Engineer: The target is an HTH merR-type domain-containing protein from Actinomycetota.

Target sequence: MAKQSFSGSQAAQIAGITYRQLDYWARTNLIRPSLSDAKGSGSRRSYEYRDLLELKVIKQLLDAGIKLESVREVFNYLTLAR

Starting minibinder: SEEERERVLEEVARFLSRFSRLIATSKTEEELLEKIEEVEEEEAEDEISRRALKLASPFAIAWFRALRELQ

Co-folded model of the target and the binder:
């Protein structure tokens, strides 16, 4: 069975966010898609299952009222999963 | 200060490492929350720990929920 990848549109839908929000997070290095060129300029990003996990975590934190700046600080400091 | 902020983030990482075991062994969100509350009570008197837990606790809960949704 082939390893599944997701477009930015699919990843945003699964995570429950808008594509515009996902694009912003990627361009500002809150997340780094595992399966694609992260440059963003003229290229398409691709996401794998574990990237979707990170997106859902971010969404849950924002929904809980955690400020995006705080989410960035924690993600930047952690040595895992990026 | 920058030094104090860095110490808080170090504690966040330490608590998240500790909480990752709780996430792996808890069967329900309620069980996870109870264990996290015990840690919060243990650390109640330490200012840096309290600040770190304000981030680490919701992070752990969000991680637990995300894992459940993707399975």

Analyst: All structures and binding effects here are computed predictions, not experimental measurements.

Engineer: What happens with Leu9→Glu/Arg65→Gln? In the binder's first helix, Leu9 rests against target Glu73 and Tyr77, while Arg65 in the third helix meets target Gln60.

Analyst: The calculation disfavors this variant and finds no reliable placement for it. Glu9 would put a negative charge near target Glu73, which may be repulsive, but the two swaps cannot be separated.

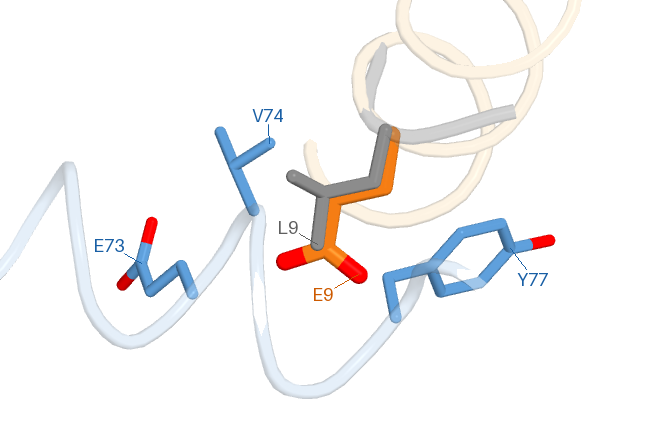
Leu9→Glu is overlaid on the parent's pose near target Glu73, Val74 and Tyr77, with the old side chain gray, the new one orange and target residues blue. Each close-up shows one of several predicted models, with close polar atoms joined by dashes; the text goes by what most predictions agree on, which may be fewer bonds.

Engineer: How about Lys27→Ser/Leu33→Ala/Ser57→Ala? These sit in a binder loop, the second helix and the third helix, and none steadily touches the target.

Analyst: The combination is disfavored, and its position on the target is uncertain. Contacts don't explain this, though shortening Leu33 might weaken the binder's own fold.

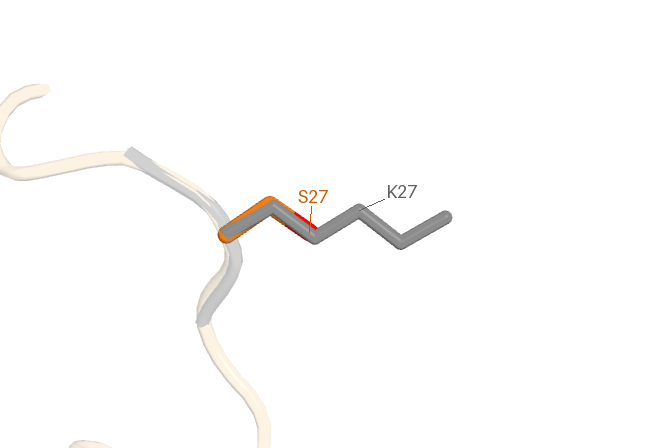
Lys27→Ser is overlaid on the parent's pose, with no target residue close enough to draw.

Engineer: And Glu10→Met/Lys54→Tyr/Ala62→Val? Glu10 lies against target Tyr77. In the third helix, Lys54 has no regular target partner, and Ala62 meets target Val57 and Leu61.

Analyst: This is disfavored, with no dependable binding geometry. Branched valine may crowd a spot that fits alanine, and it suits helices less well, but either other swap could be responsible.

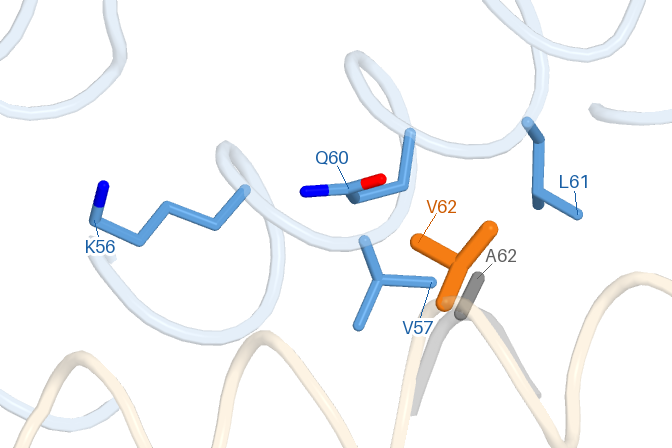
Ala62→Val is shown on the parent's pose among target Lys56, Val57, Gln60 and Leu61.

Engineer: Binder Arg5, in the first helix, forms a salt bridge with target Glu73. What does Arg5→Glu do?

Analyst: The calculation disfavors it, so the starting design remains the parent. No clear docking emerges. Reversing the charge probably turns an attraction to target Glu73 into repulsion.

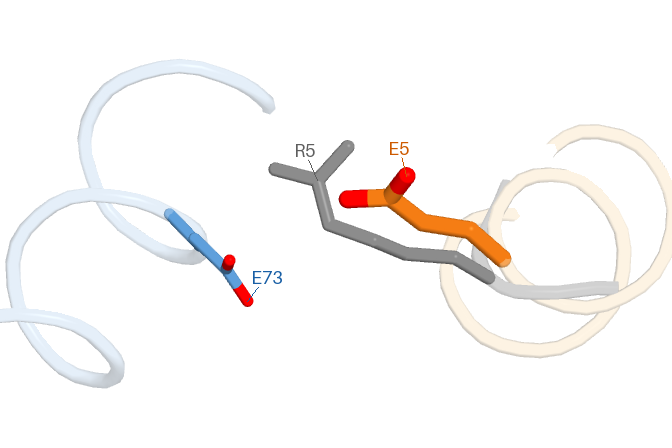
Arg5→Glu appears on the parent's pose beside target Glu73.

Engineer: What about Glu6→Val/Ala13→Met/Leu16→Phe, all in the first helix? Glu6 grazes target Tyr77, Ala13 sits against that ring, and Leu16 contacts target Leu78.

Analyst: Together they are disfavored, and the binder cannot be placed with confidence. Added bulk at binder positions 13 and 16 might hold the helix away from the target, although no swap is isolated.

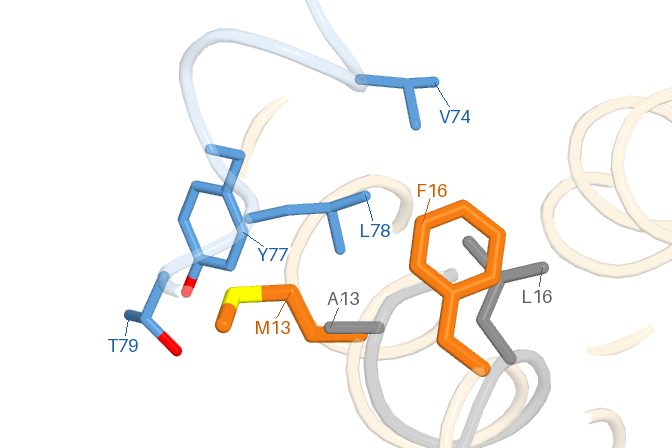
Ala13→Met/Leu16→Phe is overlaid on the parent's pose near target Val74, Tyr77, Leu78 and Thr79.

Engineer: Near the end of the third helix, binder Leu67 leans on target Leu53. How does Leu67→Gly fare?

Analyst: It is favored by the calculation and becomes the parent. Gly67 only brushes target Tyr49 and Leu53. Glycine usually destabilizes helices, and the reduced contact doesn't explain the gain. Perhaps removing the side chain lets neighboring residues settle more comfortably against the target.

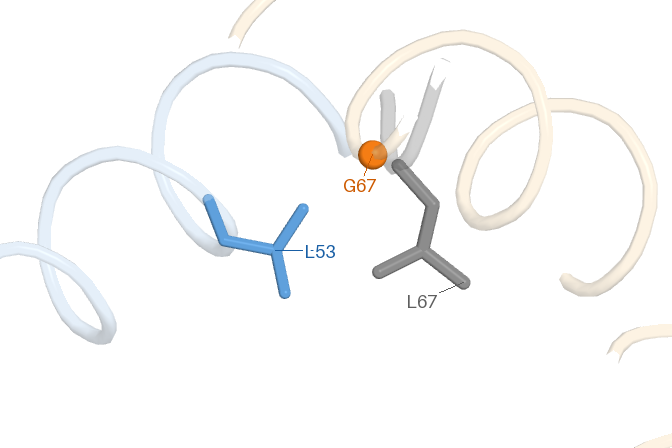
Leu67→Gly is shown beside target Leu53.

Engineer: From that parent, what comes of Glu6→Arg/Trp63→Phe/Gly67→Leu? Glu6 skims target Tyr77, Trp63 in the third helix covers target Leu53 and Val57, and Gly67 has those light contacts.

Analyst: The calculation strongly disfavors the set and gives no trustworthy arrangement. Restoring Leu67 undoes a favorable swap and plausibly contributes, but the shares of Arg6 and Phe63 are unknown.

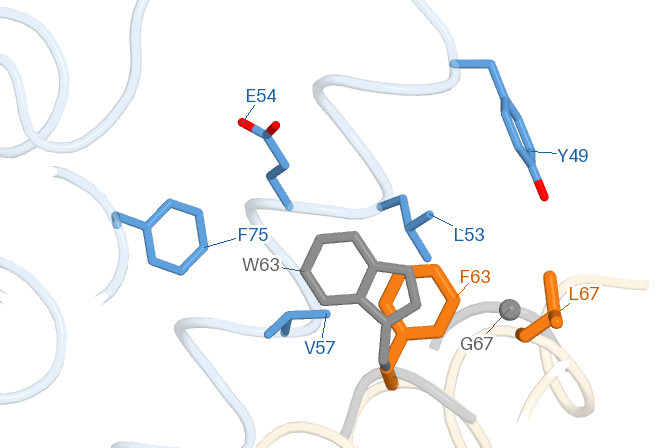
Trp63→Phe/Gly67→Leu is laid onto the parent's pose near target Tyr49, Leu53, Val57 and Phe75.

Engineer: And Trp63→Phe/Ala66→Gln? Trp63 lies over target Leu53 and Val57, and Ala66, one helical turn along, touches target Lys56.

Analyst: This pair is strongly disfavored, leaving the docking unresolved. Phe63 is common to two large losses, which makes it suspect, but it comes with other swaps both times. Glutamine might also be too long for the space beside target Lys56.

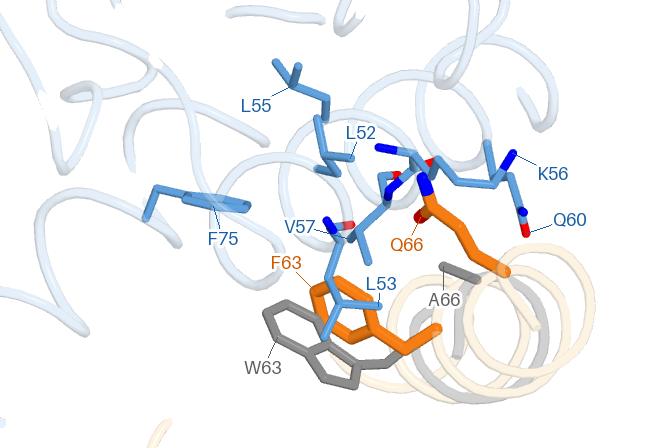
Trp63→Phe/Ala66→Gln is laid onto the parent's pose near target Leu53, Lys56, Val57 and Gln60.

Engineer: What about Glu6→Arg/Ser17→Gln/Trp63→Tyr? Glu6 lightly touches target Tyr77, Ser17 in the first helix has no lasting target contact, and Trp63 meets target Leu53 and Val57.

Analyst: The calculation favors this variant, and all three swaps carry forward. Tyr63 keeps both of tryptophan's partners, while Arg6 and Gln17 make no steady target contact. Binder Phe59 shifts from target Val57 to Val71. Tyrosine, like tryptophan and unlike phenylalanine, combines an aromatic face with a polar group. That may suit this site, though the gain cannot be assigned to it alone.

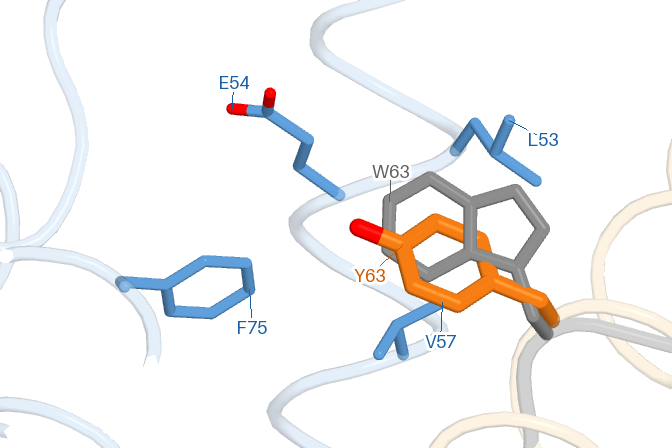
Trp63→Tyr is shown with target Leu53, Glu54, Val57 and Phe75.

Engineer: How does Val12→Leu/Ala44→Glu compare? Val12, in the first helix, presses against target Val74, and Ala44 is a loop residue without a target partner.

Analyst: It is heavily disfavored. Leu12 still reaches target Val74, but binder Leu9 loses target Glu73 and Val74. Binder Phe59 moves from target Val71 back to Val57, and binder Leu55 gains target Ile66. The longer leucine may wedge the first helix outward, although Glu44 could also matter.

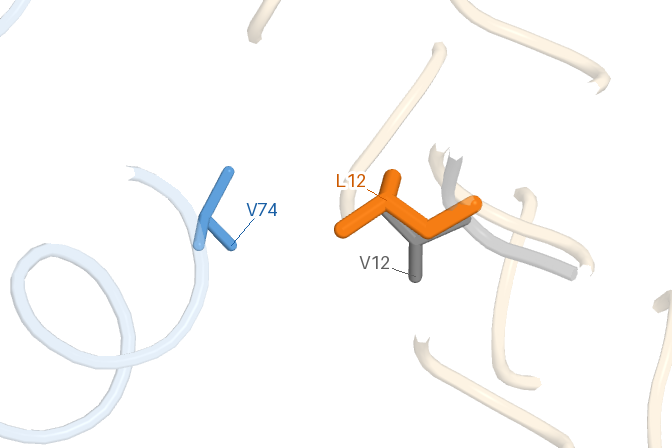
Val12→Leu is shown next to target Val74.

Engineer: And Ser49→Leu/Phe59→Met, both in the third helix? Ser49 has no consistent target contact, whereas Phe59 nestles among target Leu61, Val71, Val74 and Phe75.

Analyst: The pair is favored by the calculation, giving a new parent. Met59 retains target Leu61, Val74 and Phe75, and Leu49 finds no target partner. Binder Leu55 moves from target Val74 to Ile66, while binder Ala62 loses target Leu61. Flexible methionine may fit this hydrophobic patch better than a rigid ring, or leucine may stabilize the helix better than serine. Both could contribute.

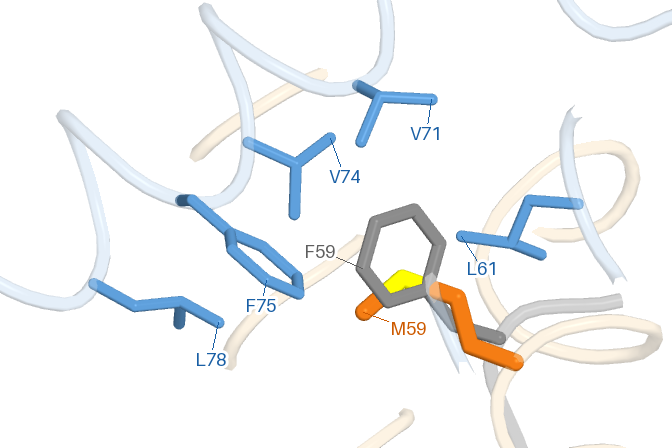
Phe59→Met is shown amid target Leu61, Val71, Val74, Phe75 and Leu78.

Engineer: In this parent, Glu10 just brushes target Tyr77. What does Glu10→Arg do?

Analyst: The calculation is essentially indifferent, so the parent stays. Arg10 makes the same glancing contact, suggesting that charge matters little at this edge of the interface.

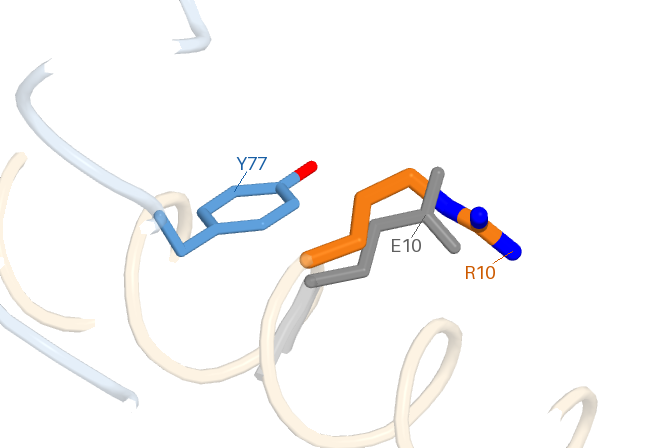
Glu10→Arg is shown beside target Tyr77.

Engineer: What about Leu16→Ala, where the binder's leucine rests on target Leu78?

Analyst: It is neither favored nor disfavored, and Leu16 is retained. Ala16 loses the contact, but binder Met59 picks up target Leu78 and binder Leu55 gains target Val74. Those adjustments may compensate for the missing hydrophobic surface.

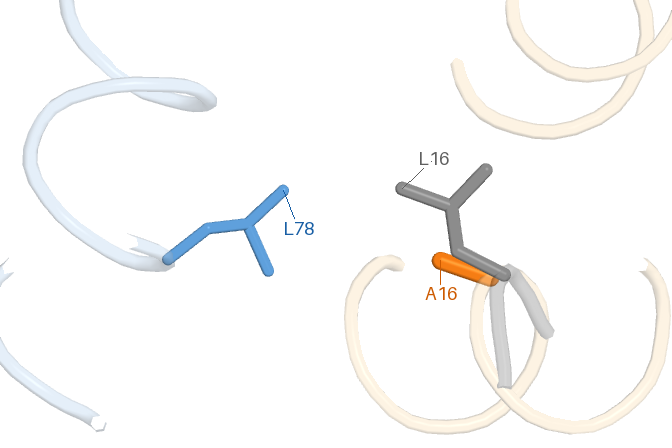
Leu16→Ala is shown near target Leu78.

Engineer: And Val12→Ala, at the binder position that sits against target Val74?

Analyst: The calculation disfavors it by a wide margin. Ala12 no longer holds any steady target contact. Since this swap comes alone, it points to valine's two methyl groups filling an important space against target Val74.

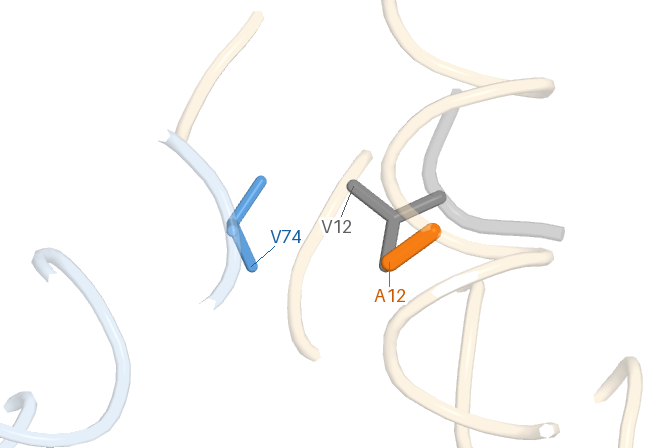
Val12→Ala is shown facing target Val74.

Engineer: How does Glu10→Arg/Val12→Ala/Ala56→Gly fare? Glu10 skims target Tyr77, Val12 meets target Val74, and Ala56 in the third helix has no stable target contact.

Analyst: This variant is strongly disfavored. Arg10 now lies against target Tyr77, but Ala12 scarcely reaches target Val74, and binder Leu9 loses it. Binder Ala13 and Gln17 gain target Leu78, and binder Leu55 gains target Val74. These additions apparently cannot replace Val12, and Gly56 may also loosen its helix.

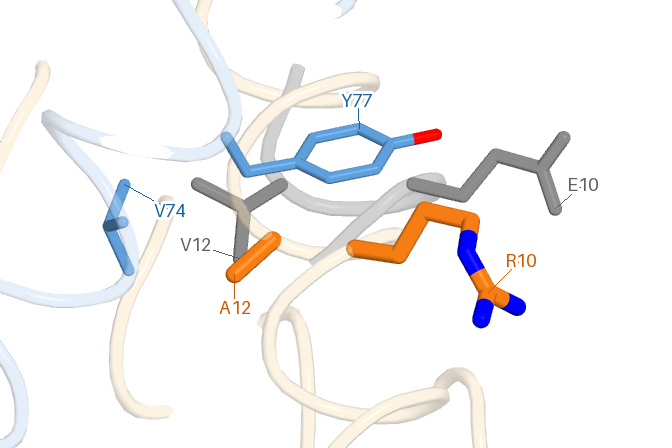
Glu10→Arg/Val12→Ala is shown with target Val74 and Tyr77.

Engineer: What of Glu10→Arg/Val12→Ala/Thr28→Ser? The first two start from the same contacts with target Tyr77 and Val74, and Thr28 sits in a binder loop with no target partner.

Analyst: The calculation sharply disfavors it. Again Arg10 settles on target Tyr77, Ala12 only grazes target Val74, and binder Leu9 loses that valine. Binder Ala13, Leu55 and Ala62 gain target Leu78, Val74 and Leu61, respectively. Ala12 is the likeliest cause, since it produces a large loss by itself.

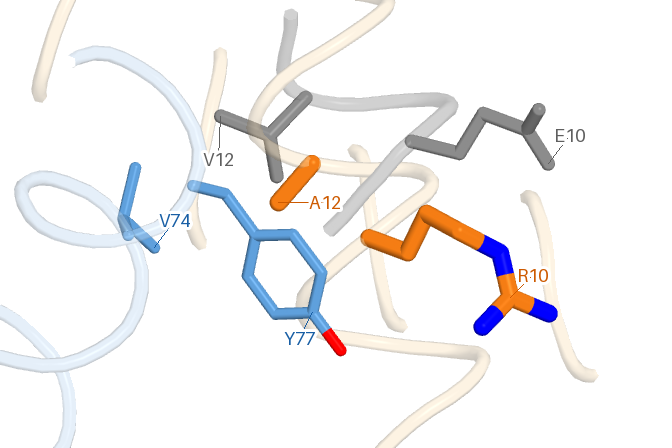
Target Val74 and Tyr77 are drawn alongside Glu10→Arg/Val12→Ala.

Engineer: Binder Glu42, in the second helix, has no regular contact with the target. What happens with Glu42→Arg?

Analyst: It comes out about level with the parent and is not kept. Arg42 doesn't engage the target either, which probably explains why this charge reversal is tolerated.

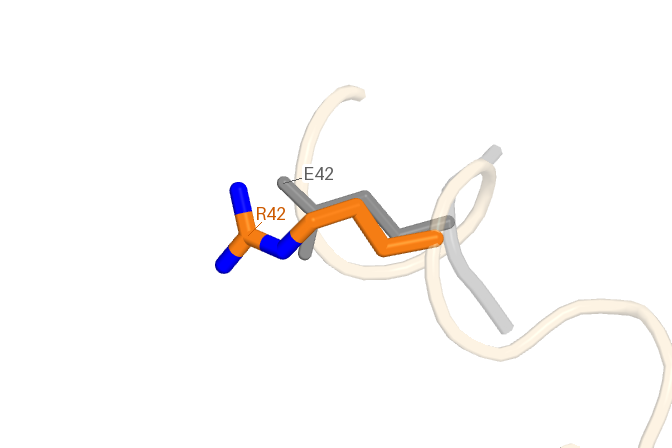
Glu42→Arg is shown with no target residue near enough to draw.

Engineer: And Glu10→Arg/Ala24→Arg/Ser57→Arg? Glu10 lightly touches target Tyr77, while Ala24 in the first helix and Ser57 in the third lack steady target contacts.

Analyst: The set is strongly disfavored by the calculation. Arg10 rests on target Tyr77 and the other arginines find no target partner, so contacts don't explain the loss. Because Arg10 alone is neutral, suspicion falls on Arg24, Arg57 or the combination, perhaps through disturbance of the binder's fold.

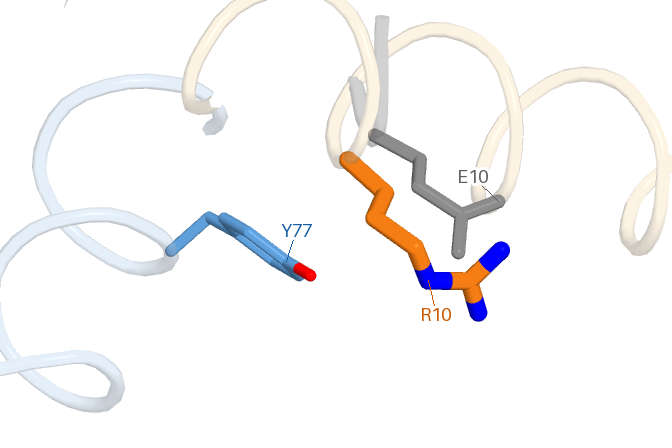
Glu10→Arg is drawn with target Tyr77.

Engineer: Which design is best overall?

Analyst: It is the parent carrying Glu6→Arg/Ser17→Gln/Ser49→Leu/Phe59→Met/Trp63→Tyr/Leu67→Gly. The calculation strongly favors it over the start and predicts its interface with confidence.

Final sequence: SEEERRRVLEEVARFLQRFSRLIATSKTEEELLEKIEEVEEEEAEDEILRRALKLASPMAIAYFRAGRELQ

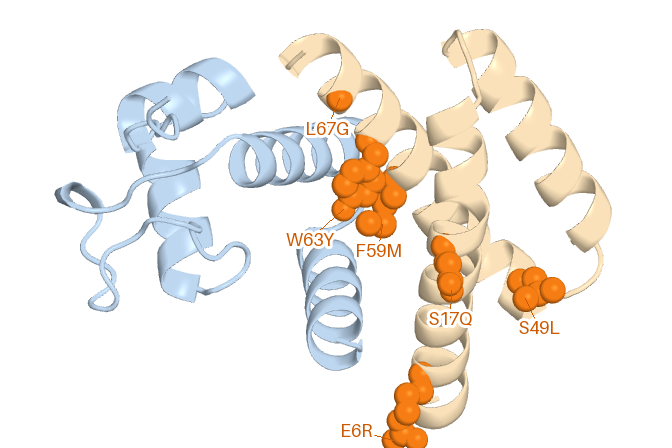
The whole final complex shows the target in pale blue and the binder in pale orange, with side chains that differ from the start as orange spheres.

Engineer: What does this target want from a binder?

Analyst: The predictions favor two helices presenting a closely fitted hydrophobic face, flanked by salt bridges from binder Arg5 to target Glu73 and from binder Glu69 to target Lys56. In the first helix, single swaps support keeping positive Arg5 and compact, branched Val12, which faces target Val74. Binder Leu9 and Ala13 cover target Tyr77, while binder positions 10 and 16 tolerate some change.

In the third helix, the favored design puts flexible Met59 against target Leu61, Val74 and Phe75, and aromatic Tyr63 against target Leu53 and Val57, though both arrive with other swaps. Binder Leu55 and Pro58 meet target Ile66, binder Arg65 meets target Gln60, and binder Leu70 covers target Leu52, Leu53 and Lys56. Binder positions 62 and 66 remain small alanines, and glycine is preferred to leucine at 67.

The predictions argue most directly against glutamate at binder position 5 and alanine at 12. With less certainty, they also discourage leucine at 12, phenylalanine at 63, and larger side chains at 13, 62 and 66.